Mutating a nanobody against a polymerase beta nucleotidyltransferase domain protein

The target is the polymerase beta nucleotidyltransferase domain-containing protein from Candidatus Cloacimonetes bacterium HGW-Cloacimonetes-3.

Target sequence: MAESTTKYGIKAEYWTAILSILKSNPQVGEVILYGSRAKGNYKPGSDIDICLKGNELTQSDINSLITKLDELMLPWTIDLSGYNMITNADLIDHIERVGILL

Starting nanobody, numbered sequentially rather than by an antibody scheme: QVQLVESGGGLVQAGDSLRLSCAASGRTDSILALGWFRQAPGKERERVASIDVFEGITDYADSVKGRFTISRDNAKRTLYLQMNTLKPEDTAVYYCAAALIVDGLYWGQGTQVTVSS

In silico complex, binder last:
Amino acid sequence: MAESTTKYGIKAEYWTAILSILKSNPQVGEVILYGSRAKGNYKPGSDIDICLKGNELTQSDINSLITKLDELMLPWTIDLSGYNMITNADLIDHIERVGILL
Amino acid sequence: QVQLVESGGGLVQAGDSLRLSCAASGRTDSILALGWFRQAPGKERERVASIDVFEGITDYADSVKGRFTISRDNAKRTLYLQMNTLKPEDTAVYYCAAALIVDGLYWGQGTQVTVSS
Repeated sequence: MAESTTKYGIKAEYWTAILSILKSNPQVGEVILYGSRAKGNYKPGSDIDICLKGNELTQSDINSLITKLDELMLPWTIDLSGYNMITNADLIDHIERVGILL
Repeated sequence: QVQLVESGGGLVQAGDSLRLSCAASGRTDSILALGWFRQAPGKERERVASIDVFEGITDYADSVKGRFTISRDNAKRTLYLQMNTLKPEDTAVYYCAAALIVDGLYWGQGTQVTVSS
């Protein structure tokens, strides 16, 4: 590839592949980036922390998406959560404060 | 659109080395990452090693770290897996895989590796 754009330390081609998988599930509404990449204090090897909004998302949906994402053989770990399944209030507050809609 | 053809499998003794090759053809400019998976009888397919196209970052399963090395030759469009110090638990069908920017994962036909004690 000649030149490609980088957002949050990740090349656009990776975002395209990740989002294509995540949005292939019709129960997925918003895809929210959080954590160090959303705050801007990430390191090159930092996780990609993603929260999915969708009232009908189940843990089975999340697990299936994790499997498909793993098959991309990404050089980073994707931490994938469903917003409606989060019980940690500090995590919810963090996502609400710094989350970036992808 | 992408064809992956593995070669180099076979029957070897514990402690031996073996090198697998995977020739890629077709629309290879859409490949995001390349890797090797394996599936032993009665087990789920697992990622063994991977390498990304952009920076060449490699990743390995813990069970093969220090023994296996993934590499590629972009000019020949070929992916390699050098397997040293083979163990009976490495016995599996090994699959070359390509992750595409769109349409996910594409597989080769697999090559059998059998390691006898």

Every structure here is predicted, and every verdict on binding comes from scoring a computed interface, not from a measurement.

In the binder's CDR2, F54 rests against K11, E13 and Y14 of the target. What does F54H, with its smaller and more polar ring, do to the complex?

Prediction: The variant scores level with the starting nanobody, which remains the parent sequence. The model cannot place it on the target with confidence, so there are no reliable contacts to explain the tie.

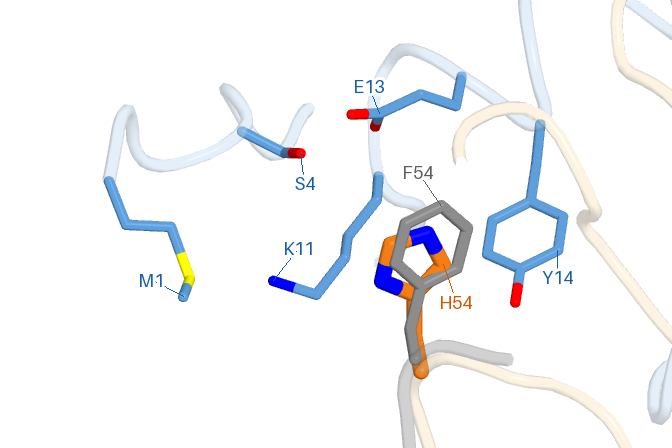
F54H beside target M1, S4, K11, E13 and Y14, with the old side chain in gray, the new one in orange and target residues in blue. Each close-up shows one of several predicted models, with close polar atoms joined by dashes; a bond that most other predictions lack is treated as absent in the text.

Suppose the ring facing target K11, E13 and Y14 gives way to a branched aliphatic side chain. How does F54I fare?

Prediction: It is superior by the score and becomes the parent sequence. I54 keeps the contacts with target E13 and Y14 and lets go of K11. A compact hydrophobic group may fit against this helix more easily than either ring does.

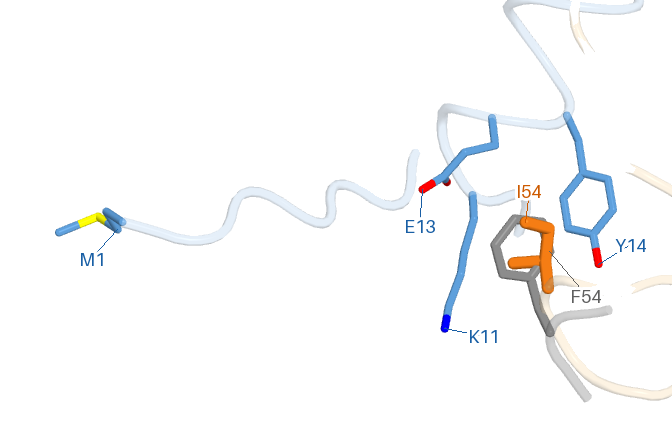
F54I with target M1, K11, E13 and Y14.

Nearby, binder D52 lies against target Y14 and forms a hydrogen bond with it. D52E keeps the charge and adds a methylene group. Does the length matter?

Prediction: The mutation is predicted to be severely damaging, and the binder no longer has a well-defined position on the target. The longer side chain probably carries the carboxylate past the spot where it can meet the tyrosine.

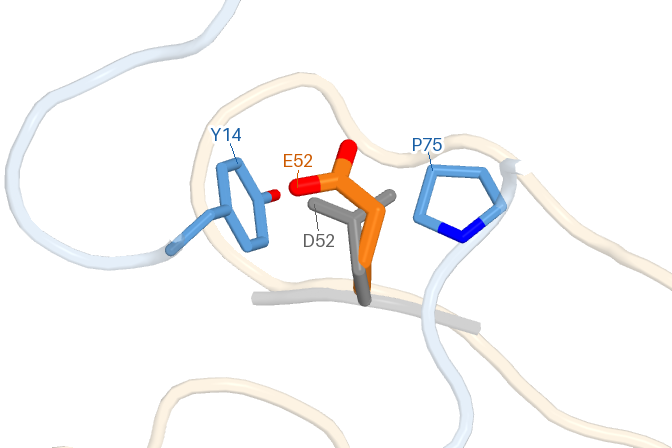
D52E with target Y14 and P75.

In CDR1, binder L32 touches target Y14 and L74. What follows from L32P, which ties the side chain back onto the backbone?

Prediction: This variant scores far below the parent sequence, and its docking is uncertain. Proline restricts the backbone, removes an amide hydrogen and has less reach than leucine, any of which could disturb how CDR1 meets the target.

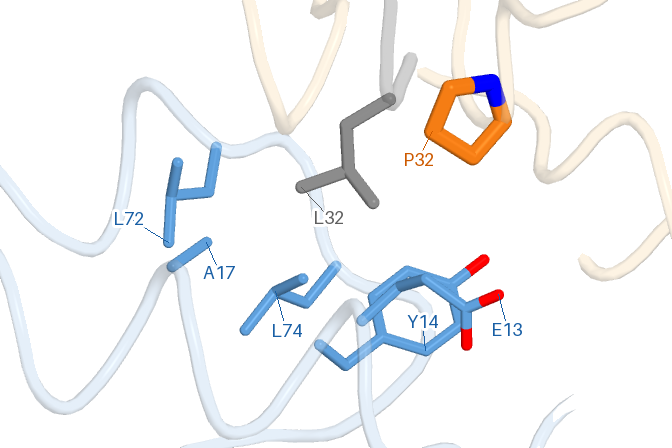
L32P among target E13, Y14, A17, L72 and L74.

The binder's next residue, A33, sets its methyl group against target M73. Methionine often pairs with aromatic rings, so what should we expect of A33W?

Prediction: The tryptophan is predicted to destabilize the complex greatly. No trustworthy arrangement of the two chains emerges. A likely reason is that the indole takes up the space that target M73 needs.

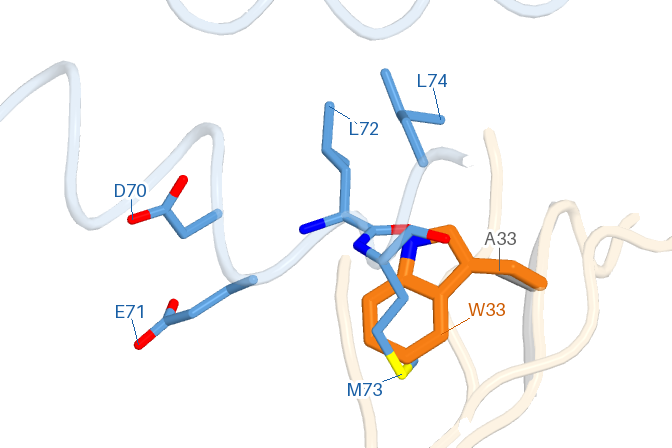
A33W laid onto the parent sequence's pose, with target D70, E71, L72, M73 and L74.

Return to binder L32 and its contacts with target Y14 and L74. What happens when L32I moves the branch point closer to the backbone?

Prediction: The mutation is predicted to be advantageous, and the parent sequence now carries L32I/F54I. I32 touches target L74 but no longer Y14, and binder I101 loses its contact with target T16. These losses do not explain the gain, though isoleucine may suit the local backbone while keeping a hydrophobic contact.

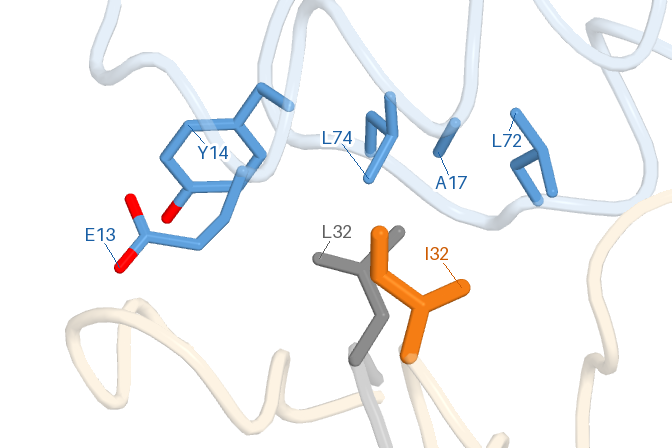
L32I among target E13, Y14, A17, L72 and L74.

Over in CDR3, binder V102 meets S20 and I21 on a target helix. How does the longer side chain of V102L compare?

Prediction: It scores above the parent sequence and is carried forward, giving L32I/F54I/V102L. L102 leans on target I21 and leaves S20. Its added reach plausibly makes for a better fit against the nonpolar isoleucine.

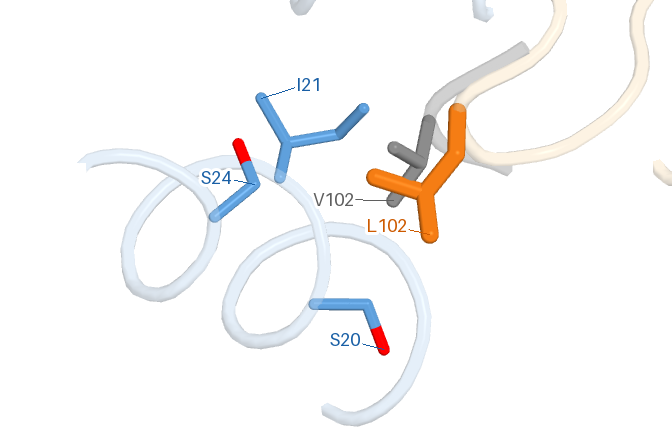
V102L with target S20, I21 and S24.

Binder D52 still sits against target Y14 and hydrogen bonds to it. An amide can form hydrogen bonds too, so what does D52Q do?

Prediction: By the model, this variant is far less likely to bind. Q52 turns to the backbone of target M73 for a hydrogen bond and touches P75. Binder R47 gains contact with target M73, but binder E55 loses its hydrogen bond to Y14, and binder I32 and L105 part from L74 and M73, respectively. Glutamine and glutamate are both longer than aspartate, which suggests that the bonding around target Y14 depends on a short side chain here.

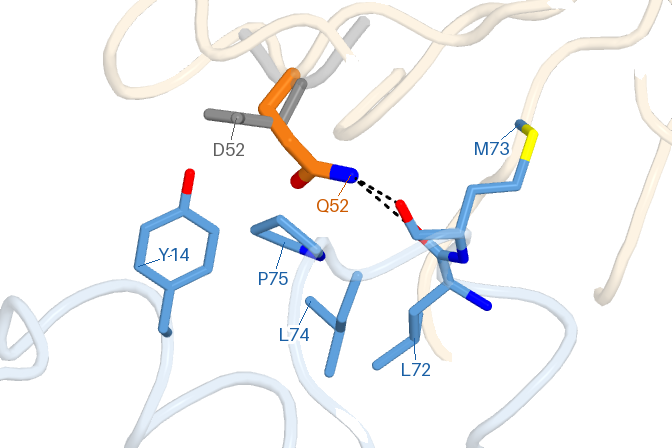
D52Q with target Y14, L72, M73, L74 and P75.

D103, in the binder's CDR3, makes no lasting contact with the target. What comes of reversing its charge with D103K?

Prediction: The reversal is predicted to be tolerated, with no clear gain, so the parent sequence stands. K103 finds no steady partner either, which is presumably why the charge matters so little.

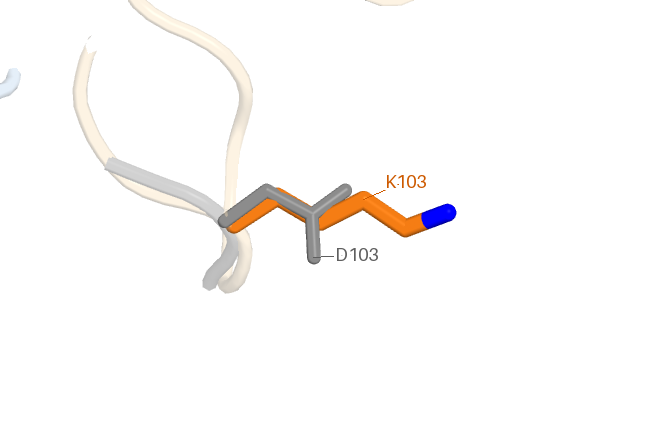
D103K, with no target residue close enough to be drawn.

Consider again binder A33, against target M73. Leucine is smaller and more flexible than tryptophan. Where does A33L land?

Prediction: It is far inferior to the parent sequence by the score, and the model settles on no dependable binding mode. Taken with the tryptophan result, this suggests that there is little room beyond a methyl group, even for a side chain whose chemistry suits methionine.

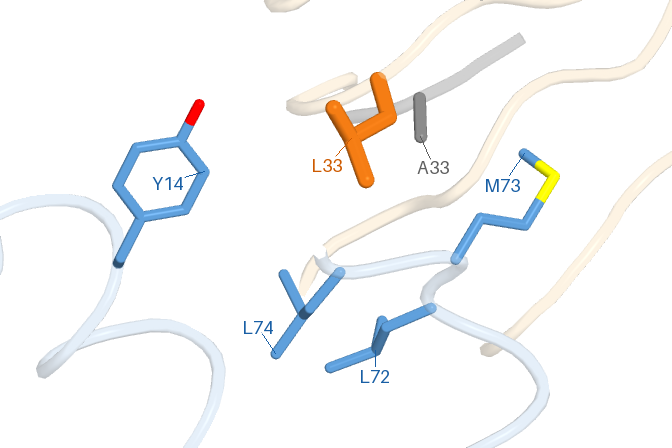
A33L with target Y14, L72, M73 and L74.

Binder G35 only grazes target M73. What is the effect of giving it a small polar side chain through G35S?

Prediction: The serine is predicted to be highly damaging, and the binder's placement becomes unreliable. Glycine may contribute by leaving space for the target methionine, although an effect on the nanobody's own fold is also possible.

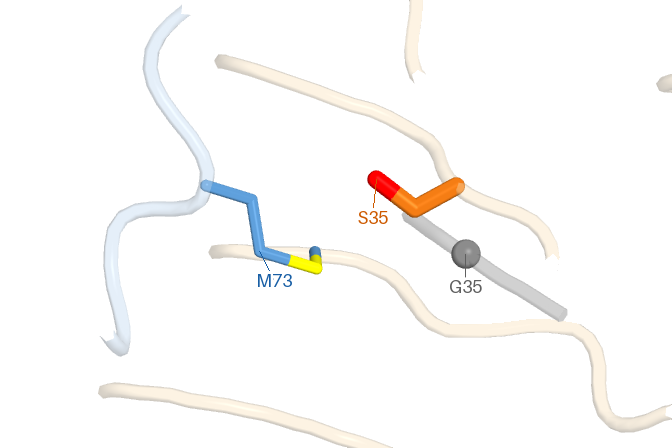
G35S with target M73.

Elsewhere in CDR1, binder S30 has no consistent contact with the target. S30G removes its side chain and frees the backbone. Which way does the score go, if it moves?

Prediction: It stays about where it is, and the mutation is not kept. G30 has no regular target contact either, so this part of the loop appears to lie outside the interface.

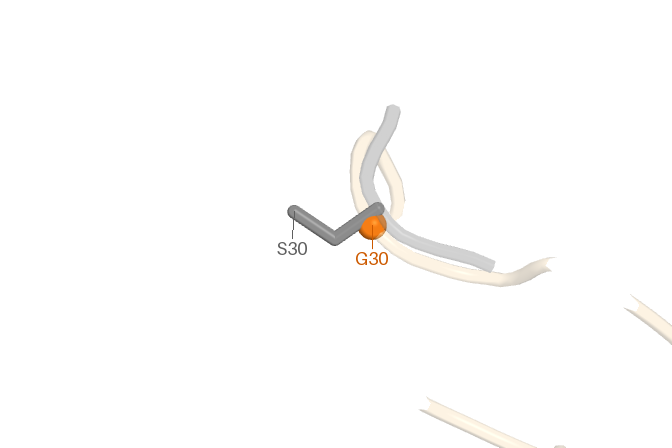
S30G, with no target residue near enough to be shown.

I101, in the binder's CDR3, lies on target A17 and I21. How does that patch receive the aromatic ring and hydroxyl of I101Y?

Prediction: The variant scores below the parent sequence. Y101 stays on target A17 but trades I21 for S20. Giving up a nonpolar partner for a small polar one probably makes the packing less favorable.

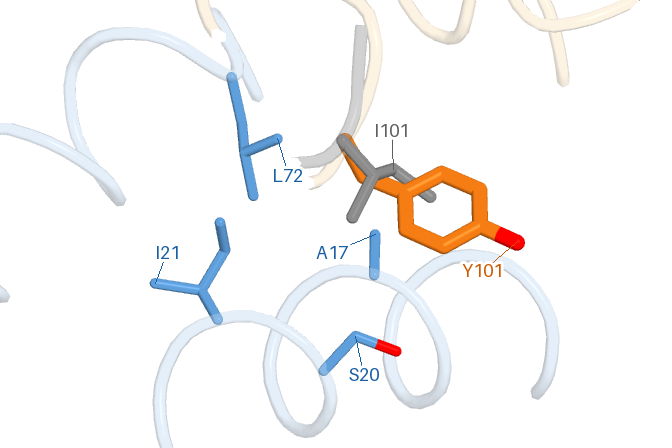
I101Y with target A17, S20, I21 and L72.

Binder S50, in CDR2, is another neighbor in contact with target M73. What if S50G opens more space there?

Prediction: The mutation is predicted to destabilize the complex. G50 has no persistent target contact. Binder R47 now touches target M73 and hydrogen bonds to its backbone, and binder I57 reaches target W76, but these gains apparently do not compensate. The serine may form part of the wall around the methionine.

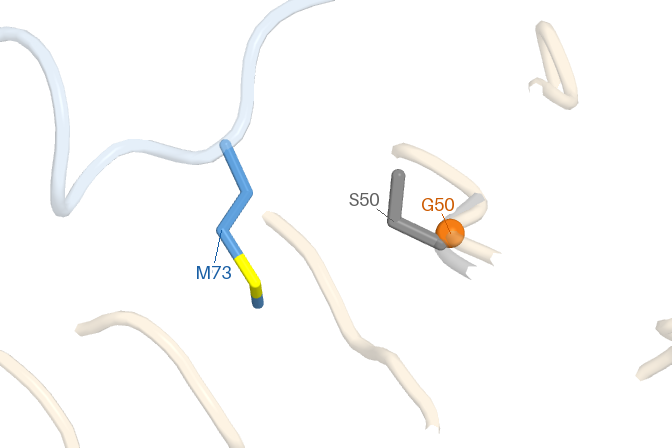
S50G with target M73.

Binder I54 touches target E13 and Y14. With L32I/V102L in place, what does restoring the original ring through I54F do?

Prediction: The reversion scores far below the parent sequence. F54 touches target K11 as well as E13 and Y14, binder I32 shifts from target L74 to Y14, and binder I101 picks up target E13 and T16. Meanwhile, binder E55 loses its contact with target K11 and its hydrogen bond to Y14. The ring seems to displace E55 and nudge the interface into a poorer arrangement, despite the added contacts.

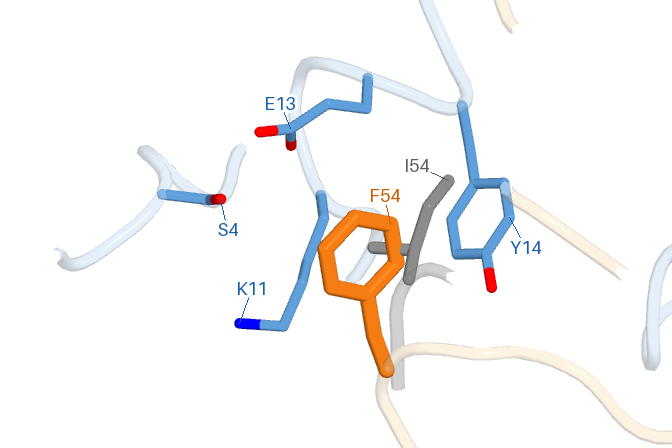
I54F with target S4, K11, E13 and Y14.

L105, in the binder's CDR3, rests on target E71 and M73. What is the result of trimming it to a methyl group with L105A?

Prediction: By the model, the variant is about as likely to bind as the parent sequence, which is retained. A105 only brushes target E71. Binder R47 and A97 gain contact with target M73, and binder E55 exchanges its hydrogen bond to Y14 for a salt bridge with K11. Binder I32 and I101 lose target L74 and A17, respectively. The gains and losses may roughly cancel.

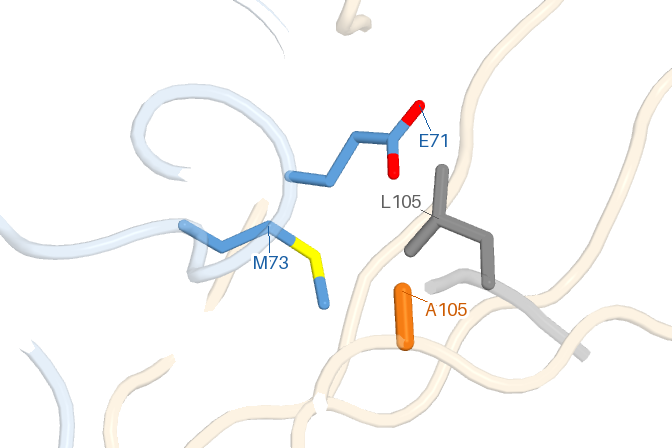
L105A with target E71 and M73.

The best design overall is L32I/F54I/V102L, which scores far above the starting nanobody and has a confidently predicted interface.

Its sequence is: QVQLVESGGGLVQAGDSLRLSCAASGRTDSIIALGWFRQAPGKERERVASIDVIEGITDYADSVKGRFTISRDNAKRTLYLQMNTLKPEDTAVYYCAAALILDGLYWGQGTQVTVSS

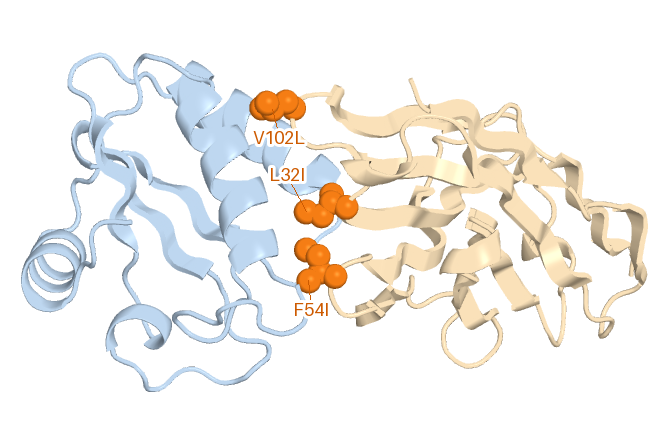
The whole final complex, with the target in pale blue, the binder in pale orange and the side chains changed by L32I/F54I/V102L as orange spheres.

What, then, does this target want from a binder? The predictions favor a close-fitting pocket for target M73, lined by binder A33, F37, S50 and L105, with G35 apparently leaving room. They favor keeping alanine at 33, glycine at 35 and serine at 50, while 105 tolerates trimming. Beside the pocket, binder I32, I57 and A99 meet target L74, P75 and L72, respectively, and isoleucine is preferred to leucine at 32.

Around target Y14, the predictions favor the short carboxylate of binder D52, a compact aliphatic residue at 54 and, it seems, room for E55 to reach the target. Along the helix bearing target A17 and I21, they favor aliphatic side chains, with isoleucine at binder position 101 and leucine at 102. Binder positions 30 and 103 appear indifferent to the mutations tried. The binder changes to avoid, by these predictions, are added bulk at 33 or 35, glycine at 50, proline at 32, a longer side chain at 52, phenylalanine at 54 and tyrosine at 101.